# A minibinder against a bacterial TNase-like domain

The starting design is a 70-residue minibinder with three helices: EEEEYEVPDSEFNEEEDLADLREILAILKQQNPNPTFDEFYQYVKGYFGIAPGIPLSKEFRRYARKVYNE

Its target is a bacterial TNase-like domain-containing protein, possibly just one domain of it: MRMLTLAALFLFIAQHAIAAESLYRLQQVEDGDTLVVEIAGGAERIQLAGIDAPEDTSNPKLQRDVQRTGLSEDVLLSIGAASTTYLRRLVTPGQQVMLSGDLNRRDKYGRISLVVLDDQGNSLNEKMVTDGYAVVLNRYPLDSVFRERLKKMEGEAFAQKRGLWGEYREIAVRWGRRSE

Backbone model:
């Protein structure tokens, strides 16, 4: 009994200690799933872990989305712009954000992917999904409890026709929900 | 010279990662039919939004090399 209690407390304390030390100034919202944050006097790109937003610039990933969906570049850019605009309404340059996770760990691509909280403790990762402006990444390594929460939020956003699932529904379905 | 780094094996699905890289290379070849490996490498970094000084992980770079040499 004591060993199990100590192990649970240790994990709980370790998680909270890491999160409590991670306040940083937002420099820019780069797109609907990417922030630029000031860390140690420099600029660092932070991905919102576990989610993907449509591209808002003409780039290699947009070209792949064009080929995969059969939609025009301009149509796909319209939903990318909507997602980026929404994230810019949630947070503004100069605000402090909390970064939860390991700032020194890059993923297999070289990205730093974290949970980002606003100054009221709301997860921007969750807000983008629950409000219908991003999709959950199924293949990305993620805490299973967090992934399941994001998937539930995604399903509710879709059913309630929030964000892209309402205003741009046919486009967003082809972009973000692969064939059923 | 870019510093290499490793990530846990659980982040990789070799079949899916190679398929992604093959598709990315095919898209690059539509605009640049005979790319060098360095051009492909930088294009892959651009695909994932990676700053010029930050390398792909060691194993993902190896997958990119494998795809390039097919």
């Amino acid at each position: 009994m004591r060993m199990l209690t100590l192990a649970a407390l240790f994990l709980f304390i370790a998680q909270h200690a890491i999160a409590a030390e991670s306040l940083y100034r937002l420099q820019q919202v780069e797109d609907g799933d990417t922030l630029v944050v000031e860390i140690a006097g420099g600029a660092e790109r932070i991905q919102l872990a576990g989610i993907d937003a449509p591209e808002d610039t003409s780039n290699p990933k947009l070209q792949r989305d064009v080929q995969r969906t059969g939609l025009s570049e301009d149509v796909l850019l319209s939903i990318g712009a909507a997602s980026t605009t929404y994230l810019r309404r949630l947070v503004t340059p100069g605000q402090q954000v909390m970064l939860s996770g390991d700032l020194n760990r890059r993923d297999k691509y070289g990205r730093i992917s974290l949970v980002v909280l606003d100054d009221q403790g709301n997860s921007l990762n969750e807000k983008m999904v629950t409000d219908g402006y991003a999709v959950v990444l199924n293949r990305y390594p993620l805490d299973s409890v967090f992934r399941e929460r994001l998937k539930k939020m995604e399903g509710e956003a879709f059913a309630q026709k929030r964000g892209l699932w309402g205003e741009y529904r046919e486009i967003a379905v082809r972009w973000g929900r692969r064939s059923e | 010279e870019e510093e290499e780094y490793e990530v846990p094996d659980s982040e990789f699905n070799e079949e899916e990662d190679l398929a992604d890289l093959r598709e990315i290379l095919a898209i690059l070849k539509q605009q640049n039919p005979n790319p060098t490996f360095d051009e492909f490498y930088q294009y892959v970094k651009g695909y994932f939004g990676i700053a010029p000084g930050i390398p792909l992980s060691k194993e993902f770079r190896r997958y990119a090399r494998k795809v390039y040499n097919e």

The binder's first two helices meet a helical stretch of the target bearing Pro60, Lys61, Arg64 and Gln67. Binder loops and aromatic side chains gather around the target loop from Arg105 to Arg111, while acidic side chains pair with target Arg64, Arg105, Lys108 and Arg139. All structures and binding effects here are computed, not measured.

Each candidate makes one replacement in the running best, initially the starting design. Replacements always name binder positions.

## 1. p.Phe48Glu

Binder Phe48, in helix 2, rests against target Tyr109. With glutamate here, computed binding goes down. Glu48 touches target Lys61 and forms a salt bridge with Arg111, but leaves Tyr109. The charge pair apparently cannot make up for the aromatic packing.

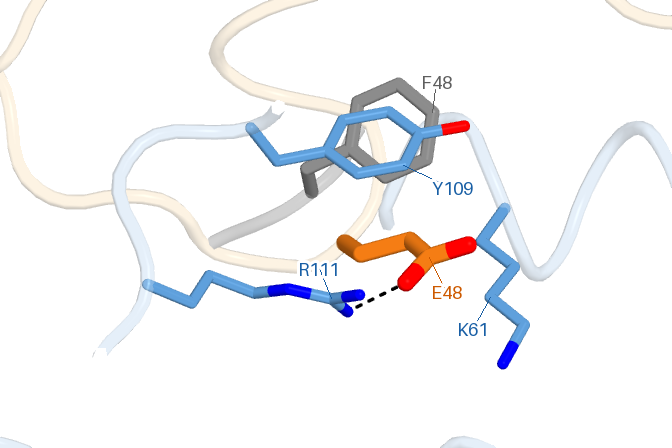
The p.Phe48Glu site, with the old side chain gray, the new one orange, and target Lys61, Tyr109 and Arg111 blue. Throughout, dashed lines are the polar contacts of just the one model drawn; the text follows the consensus of the predictions, so the two can differ.

## 2. p.Gly49Met

Gly49, in the binder loop after helix 2, only grazes target Arg45. Methionine is predicted to be tolerated. Its backbone hydrogen-bonds to Arg45, while binder Ile50 and Ser57 lose some contacts, so gains and losses may cancel. Neutral replacements like this are not carried forward.

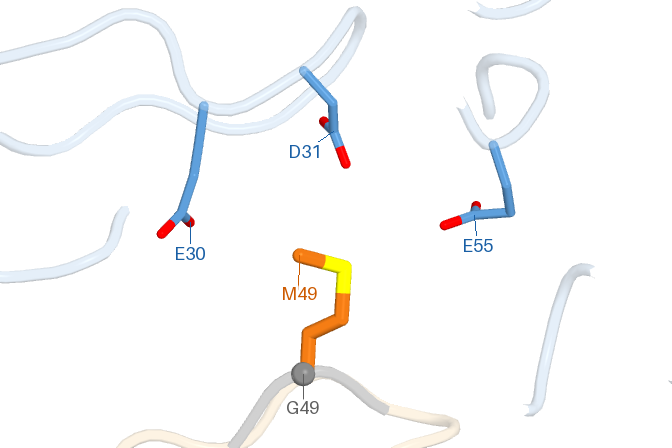
The p.Gly49Met site with target Glu30, Asp31 and Glu55.

## 3. p.Ser10Phe

Binder loop residue Ser10 lies just within reach of target Pro141. Phenylalanine leaves computed binding about level. The ring settles against Pro141, but this contact may be too peripheral to matter.

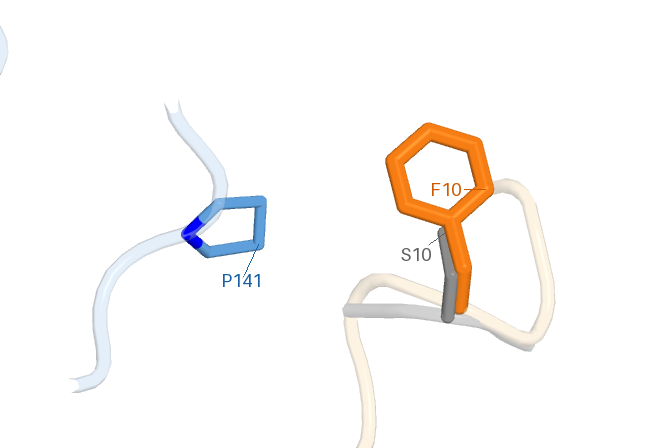
The p.Ser10Phe site with target Pro141.

## 4. p.Glu11Gln

In the same loop, binder Glu11 forms a salt bridge with target Arg105, touches Pro141, and hydrogen-bonds to Lys108 through both backbone and side chain. The glutamine candidate is expected to bind about equally well. Gln11 loses the salt bridge but keeps the hydrogen bonds and lies against target Asp107, Lys108 and Pro141, suggesting that the charge is dispensable.

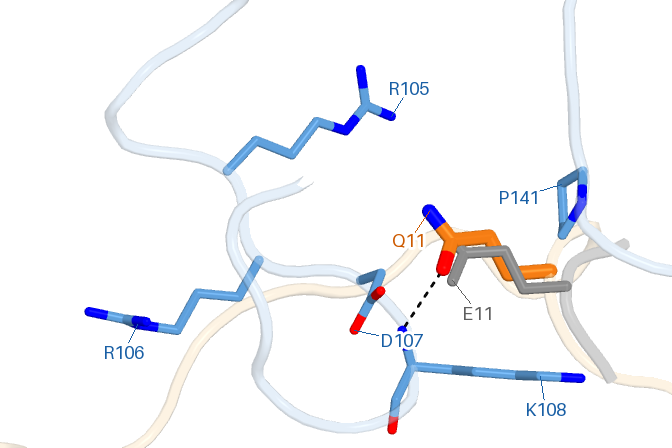
The p.Glu11Gln site with target Arg105 through Lys108, and Pro141.

## 5. p.Asp17Glu

Asp17, in binder helix 1, pairs with the positive charge of target Lys108. Lengthening it to glutamate is predicted to be tolerated. Glu17 keeps the salt bridge, adding packing against Lys108 and a hydrogen bond to target Tyr109. Either acid seems to supply what this site needs.

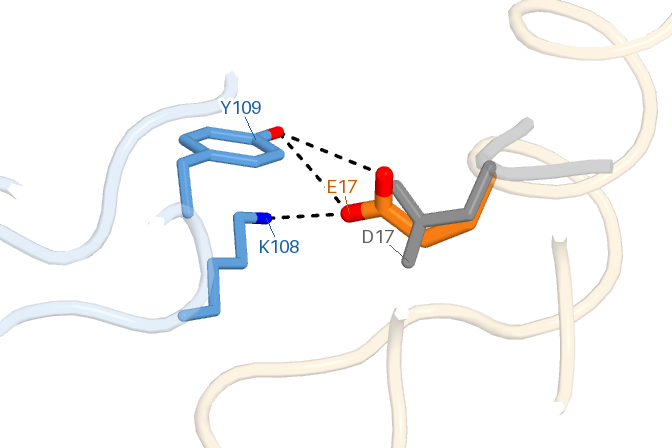
The p.Asp17Glu site with target Lys108 and Tyr109.

## 6. p.Phe48Gln

Binder Phe48, whose ring meets target Tyr109, now becomes an uncharged amide. This candidate is expected to be a weaker binder. Gln48 still touches Tyr109 and hydrogen-bonds to target Arg111, while binder Ile50 loses target Gly110. A flexible polar chain is probably a poor substitute for a broad, flat ring.

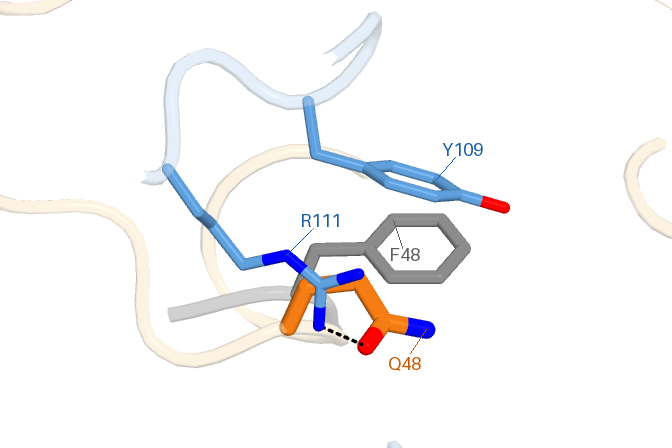
The p.Phe48Gln site with target Tyr109 and Arg111.

## 7. p.Glu11Ile

Isoleucine replaces binder Glu11, the partner of target Arg105, Lys108 and Pro141. The change is predicted to be damaging. Only the Pro141 contact survives. Since glutamine gives up the salt bridge without penalty, the lost hydrogen bonds to Lys108 are the likelier cause.

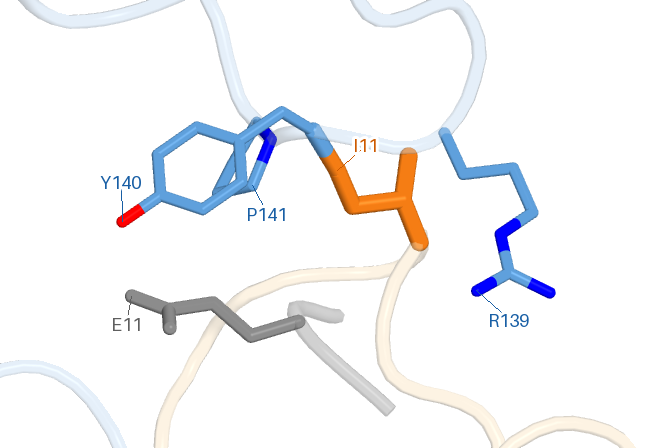
The p.Glu11Ile site, with the old binder overlaid on the new pose, and target Arg139, Tyr140 and Pro141.

## 8. p.Phe48Tyr

This replacement adds a hydroxyl to binder Phe48, beside target Tyr109. Computed binding hardly moves. Tyr48 keeps the Tyr109 contact, supporting the inference that this position favors an aromatic ring.

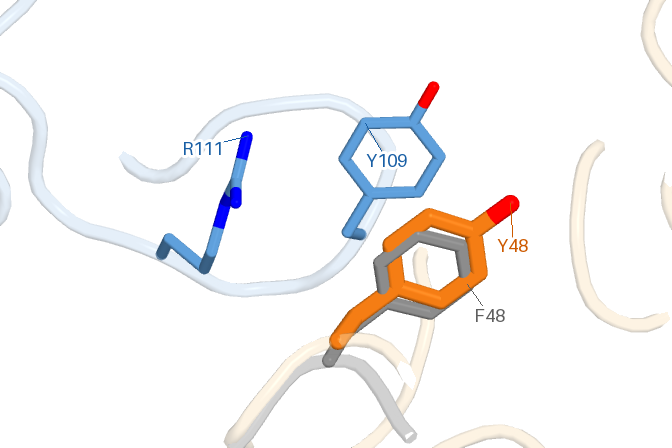
The p.Phe48Tyr site with target Tyr109 and Arg111.

## 9. p.Asp20Ser

From helix 1, binder Asp20 forms salt bridges with target Arg64 and Arg139. With serine, computed binding goes down. Ser20 holds no lasting contact, and binder Glu11, Leu56 and Ser57 also lose interactions. A short, neutral side chain presumably cannot engage these arginines as a carboxylate does.

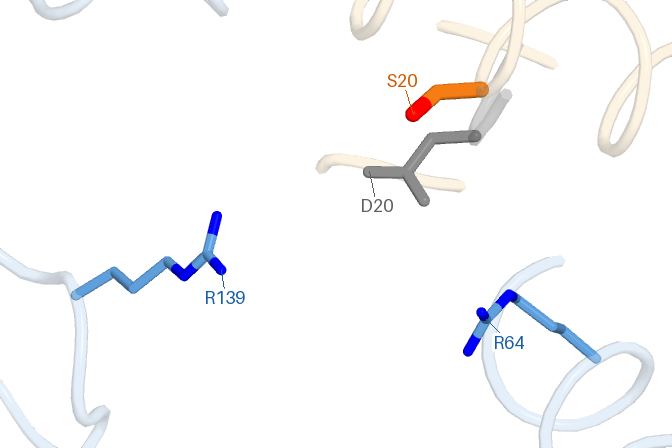
The p.Asp20Ser site with target Arg64 and Arg139.

## 10. p.Ile54Val

Binder loop residue Ile54 leans on target Arg106 and Gly110. Valine, one carbon smaller, is predicted to be tolerated. It retains Arg106 and lets go of Gly110, so the latter contact probably contributes little.

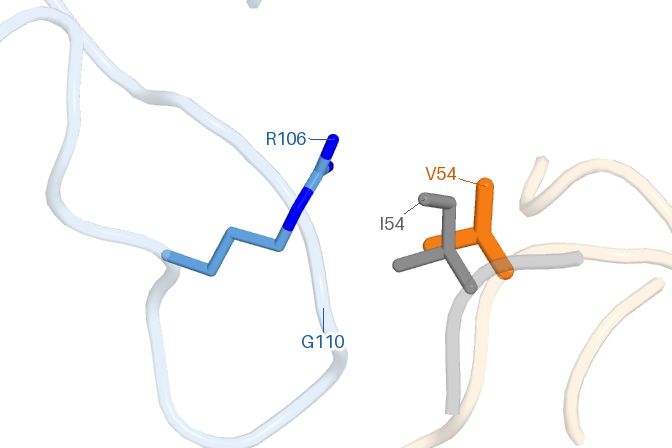
The p.Ile54Val site with target Arg106 and Gly110.

## 11. p.Tyr5Leu

Tyr5, in the binder's opening loop, lies against target Arg106 and hydrogen-bonds to the backbone of Asp107 and Gly110. The leucine candidate is expected to be a weaker binder. Leu5 finds no stable partner, likely because it lacks both the ring's reach and its hydroxyl.

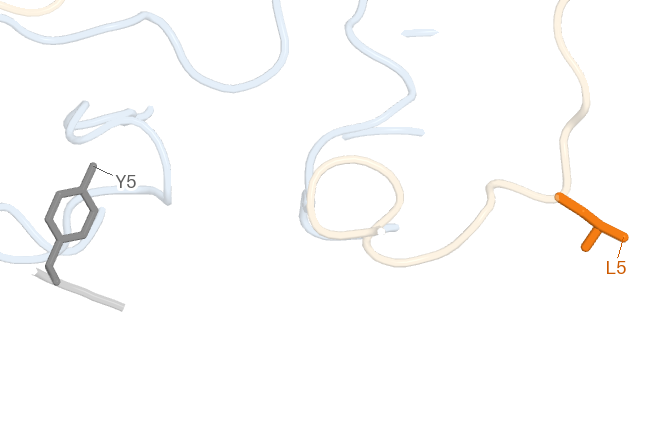
The p.Tyr5Leu site, with the old binder overlaid on the new pose and no target residue near enough to draw.

## 12. p.Ile50Tyr

Binder loop residue Ile50 sits against target Tyr109, Gly110 and Arg111. With tyrosine, computed binding stays about the same. Tyr50 gives up these contacts, and its backbone hydrogen-bonds to target Arg45. Isoleucine's packing therefore appears replaceable.

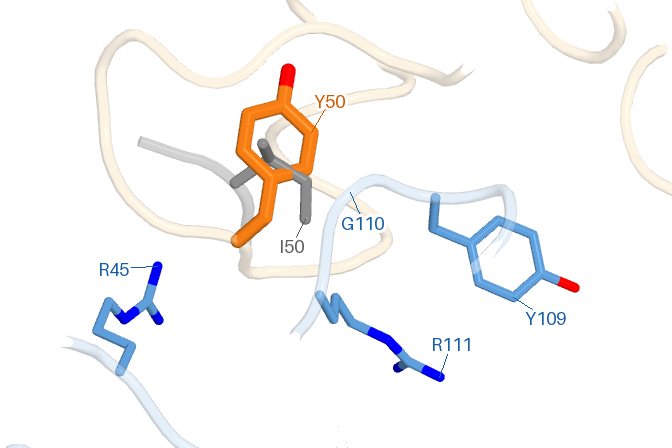
The p.Ile50Tyr site with target Arg45, Tyr109, Gly110 and Arg111.

## 13. p.Leu56Arg

Leu56, in the binder loop before helix 3, makes a nonpolar contact with target Tyr109. Arginine is predicted to be severely damaging. The complex cannot be modelled reliably, so no new contacts can explain the result. One possibility is that a long, charged side chain disrupts the packing around Tyr109, in an already positive target loop.

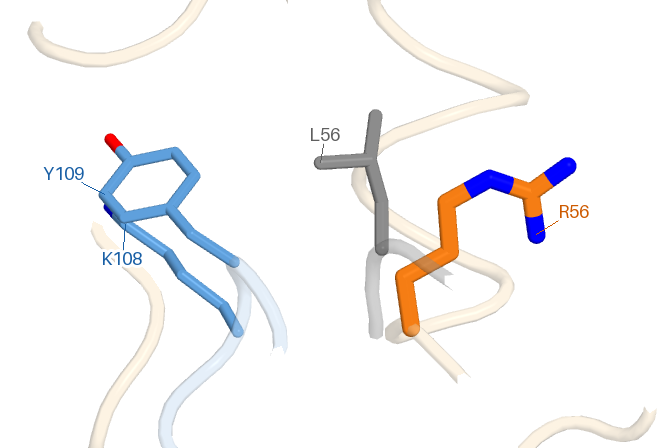
The p.Leu56Arg site with target Lys108 and Tyr109.

## 14. p.Gly46Glu

Gly46, in binder helix 2, makes only glancing contact with target Pro60. With glutamate, computed binding goes up, and this candidate becomes the running best. Glu46 packs against Pro60 without forming a salt bridge to the target. The gain may come from that added surface, or from glutamate suiting a helix better than flexible glycine does.

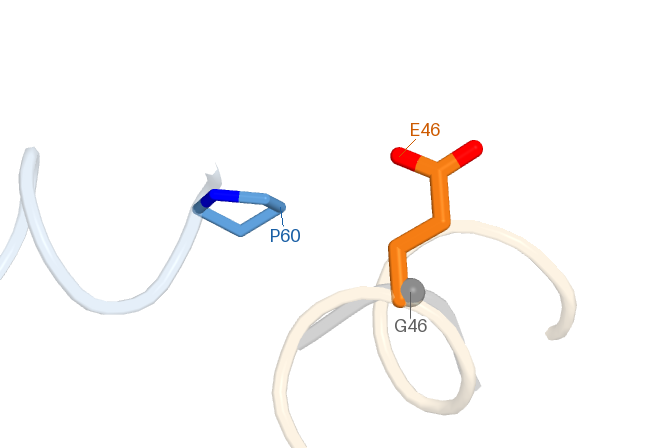
The p.Gly46Glu site with target Pro60.

## 15. p.Phe48Tyr

With binder Glu46 now in place, Phe48, the neighbor of target Tyr109, again becomes tyrosine. The replacement is predicted to be tolerated but is not kept. The ring still meets Tyr109, and the hydroxyl appears to add nothing.

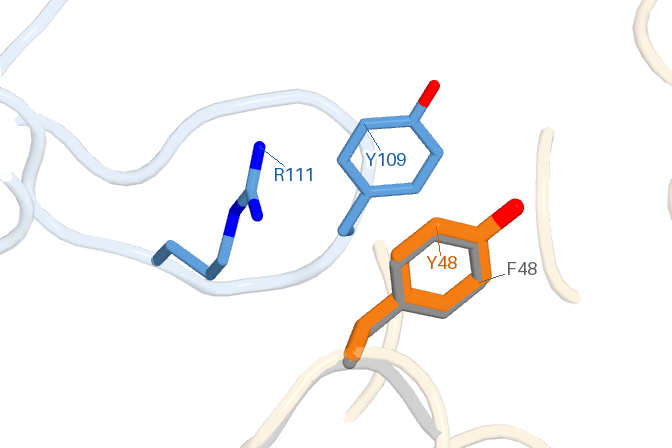
The p.Phe48Tyr site alongside target Tyr109 and Arg111.

## 16. p.Tyr5Glu

Glutamate replaces binder Tyr5, which contacts target Arg106 and the backbone of Asp107 and Gly110. Computed binding goes down. Glu5 has no persistent contact, binder Val7 leaves target Asp107 and Lys108, and binder Glu11 loses its salt bridge to target Arg105. As with leucine, the missing ring and hydroxyl are the probable cause.

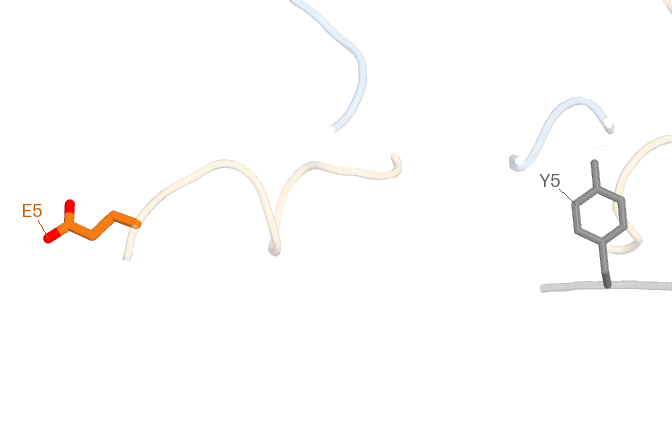
The p.Tyr5Glu site, with the old binder overlaid on the new pose and no target residue near enough to draw.

## 17. p.Ile50Thr

Binder Ile50, against target Tyr109, Gly110 and Arg111, becomes the smaller, polar threonine. The replacement is predicted to be advantageous and joins Glu46 in the running best. Thr50 still touches Gly110 and hydrogen-bonds to the Tyr109 backbone, while the backbone of binder Phe48 gains a hydrogen bond to target Arg111. These polar contacts plausibly outweigh the lost packing.

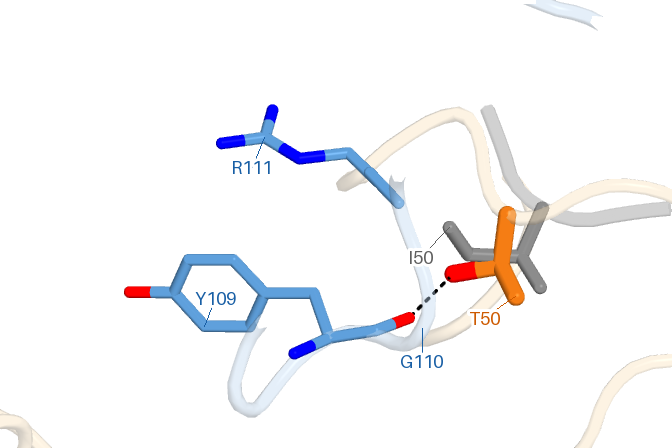
The p.Ile50Thr site with target Tyr109, Gly110 and Arg111.

## What this target wants from a binder

The overall best design, p.Gly46Glu + p.Ile50Thr, is expected to be a much stronger binder than the start, and its interface is modelled with confidence.

Final sequence: EEEEYEVPDSEFNEEEDLADLREILAILKQQNPNPTFDEFYQYVKEYFGTAPGIPLSKEFRRYARKVYNE

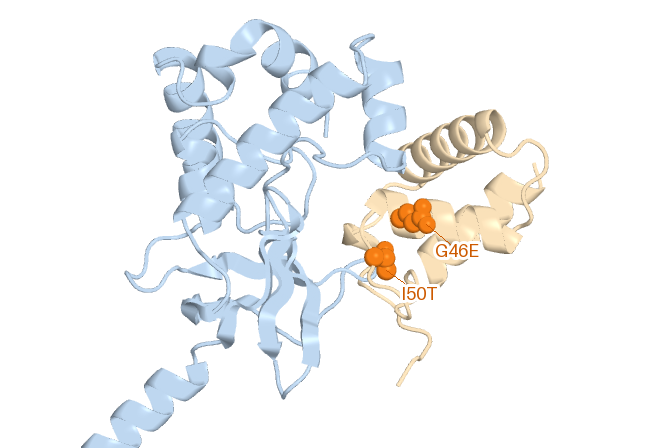
The final complex, with the target pale blue, the binder pale orange, and the side chains of p.Gly46Glu + p.Ile50Thr as orange spheres.

The predictions favor a close fit around the target loop from Arg105 to Arg111. On the binder, that means tyrosine at position 5 to reach the loop's backbone, and glutamate or glutamine at 11 to hydrogen-bond with target Lys108. Target Tyr109 is best served by an aromatic ring at binder position 48 and leucine at 56, with threonine at 50 to bond to its backbone.

Along the binder helices, the predictions favor aspartate at 20, facing target Arg64, and glutamate over glycine at 46, against target Pro60. Either acid serves at binder position 17, and the replacements tried at 10, 49 and 54 make little difference.

The changes to avoid, by these predictions, are removing the binder's rings at 5 or 48, making 11 nonpolar, trading the acid at 20 for serine and, above all, putting arginine at 56. Although this target surface is rich in positive charge, an added acid does not compensate for a lost aromatic contact.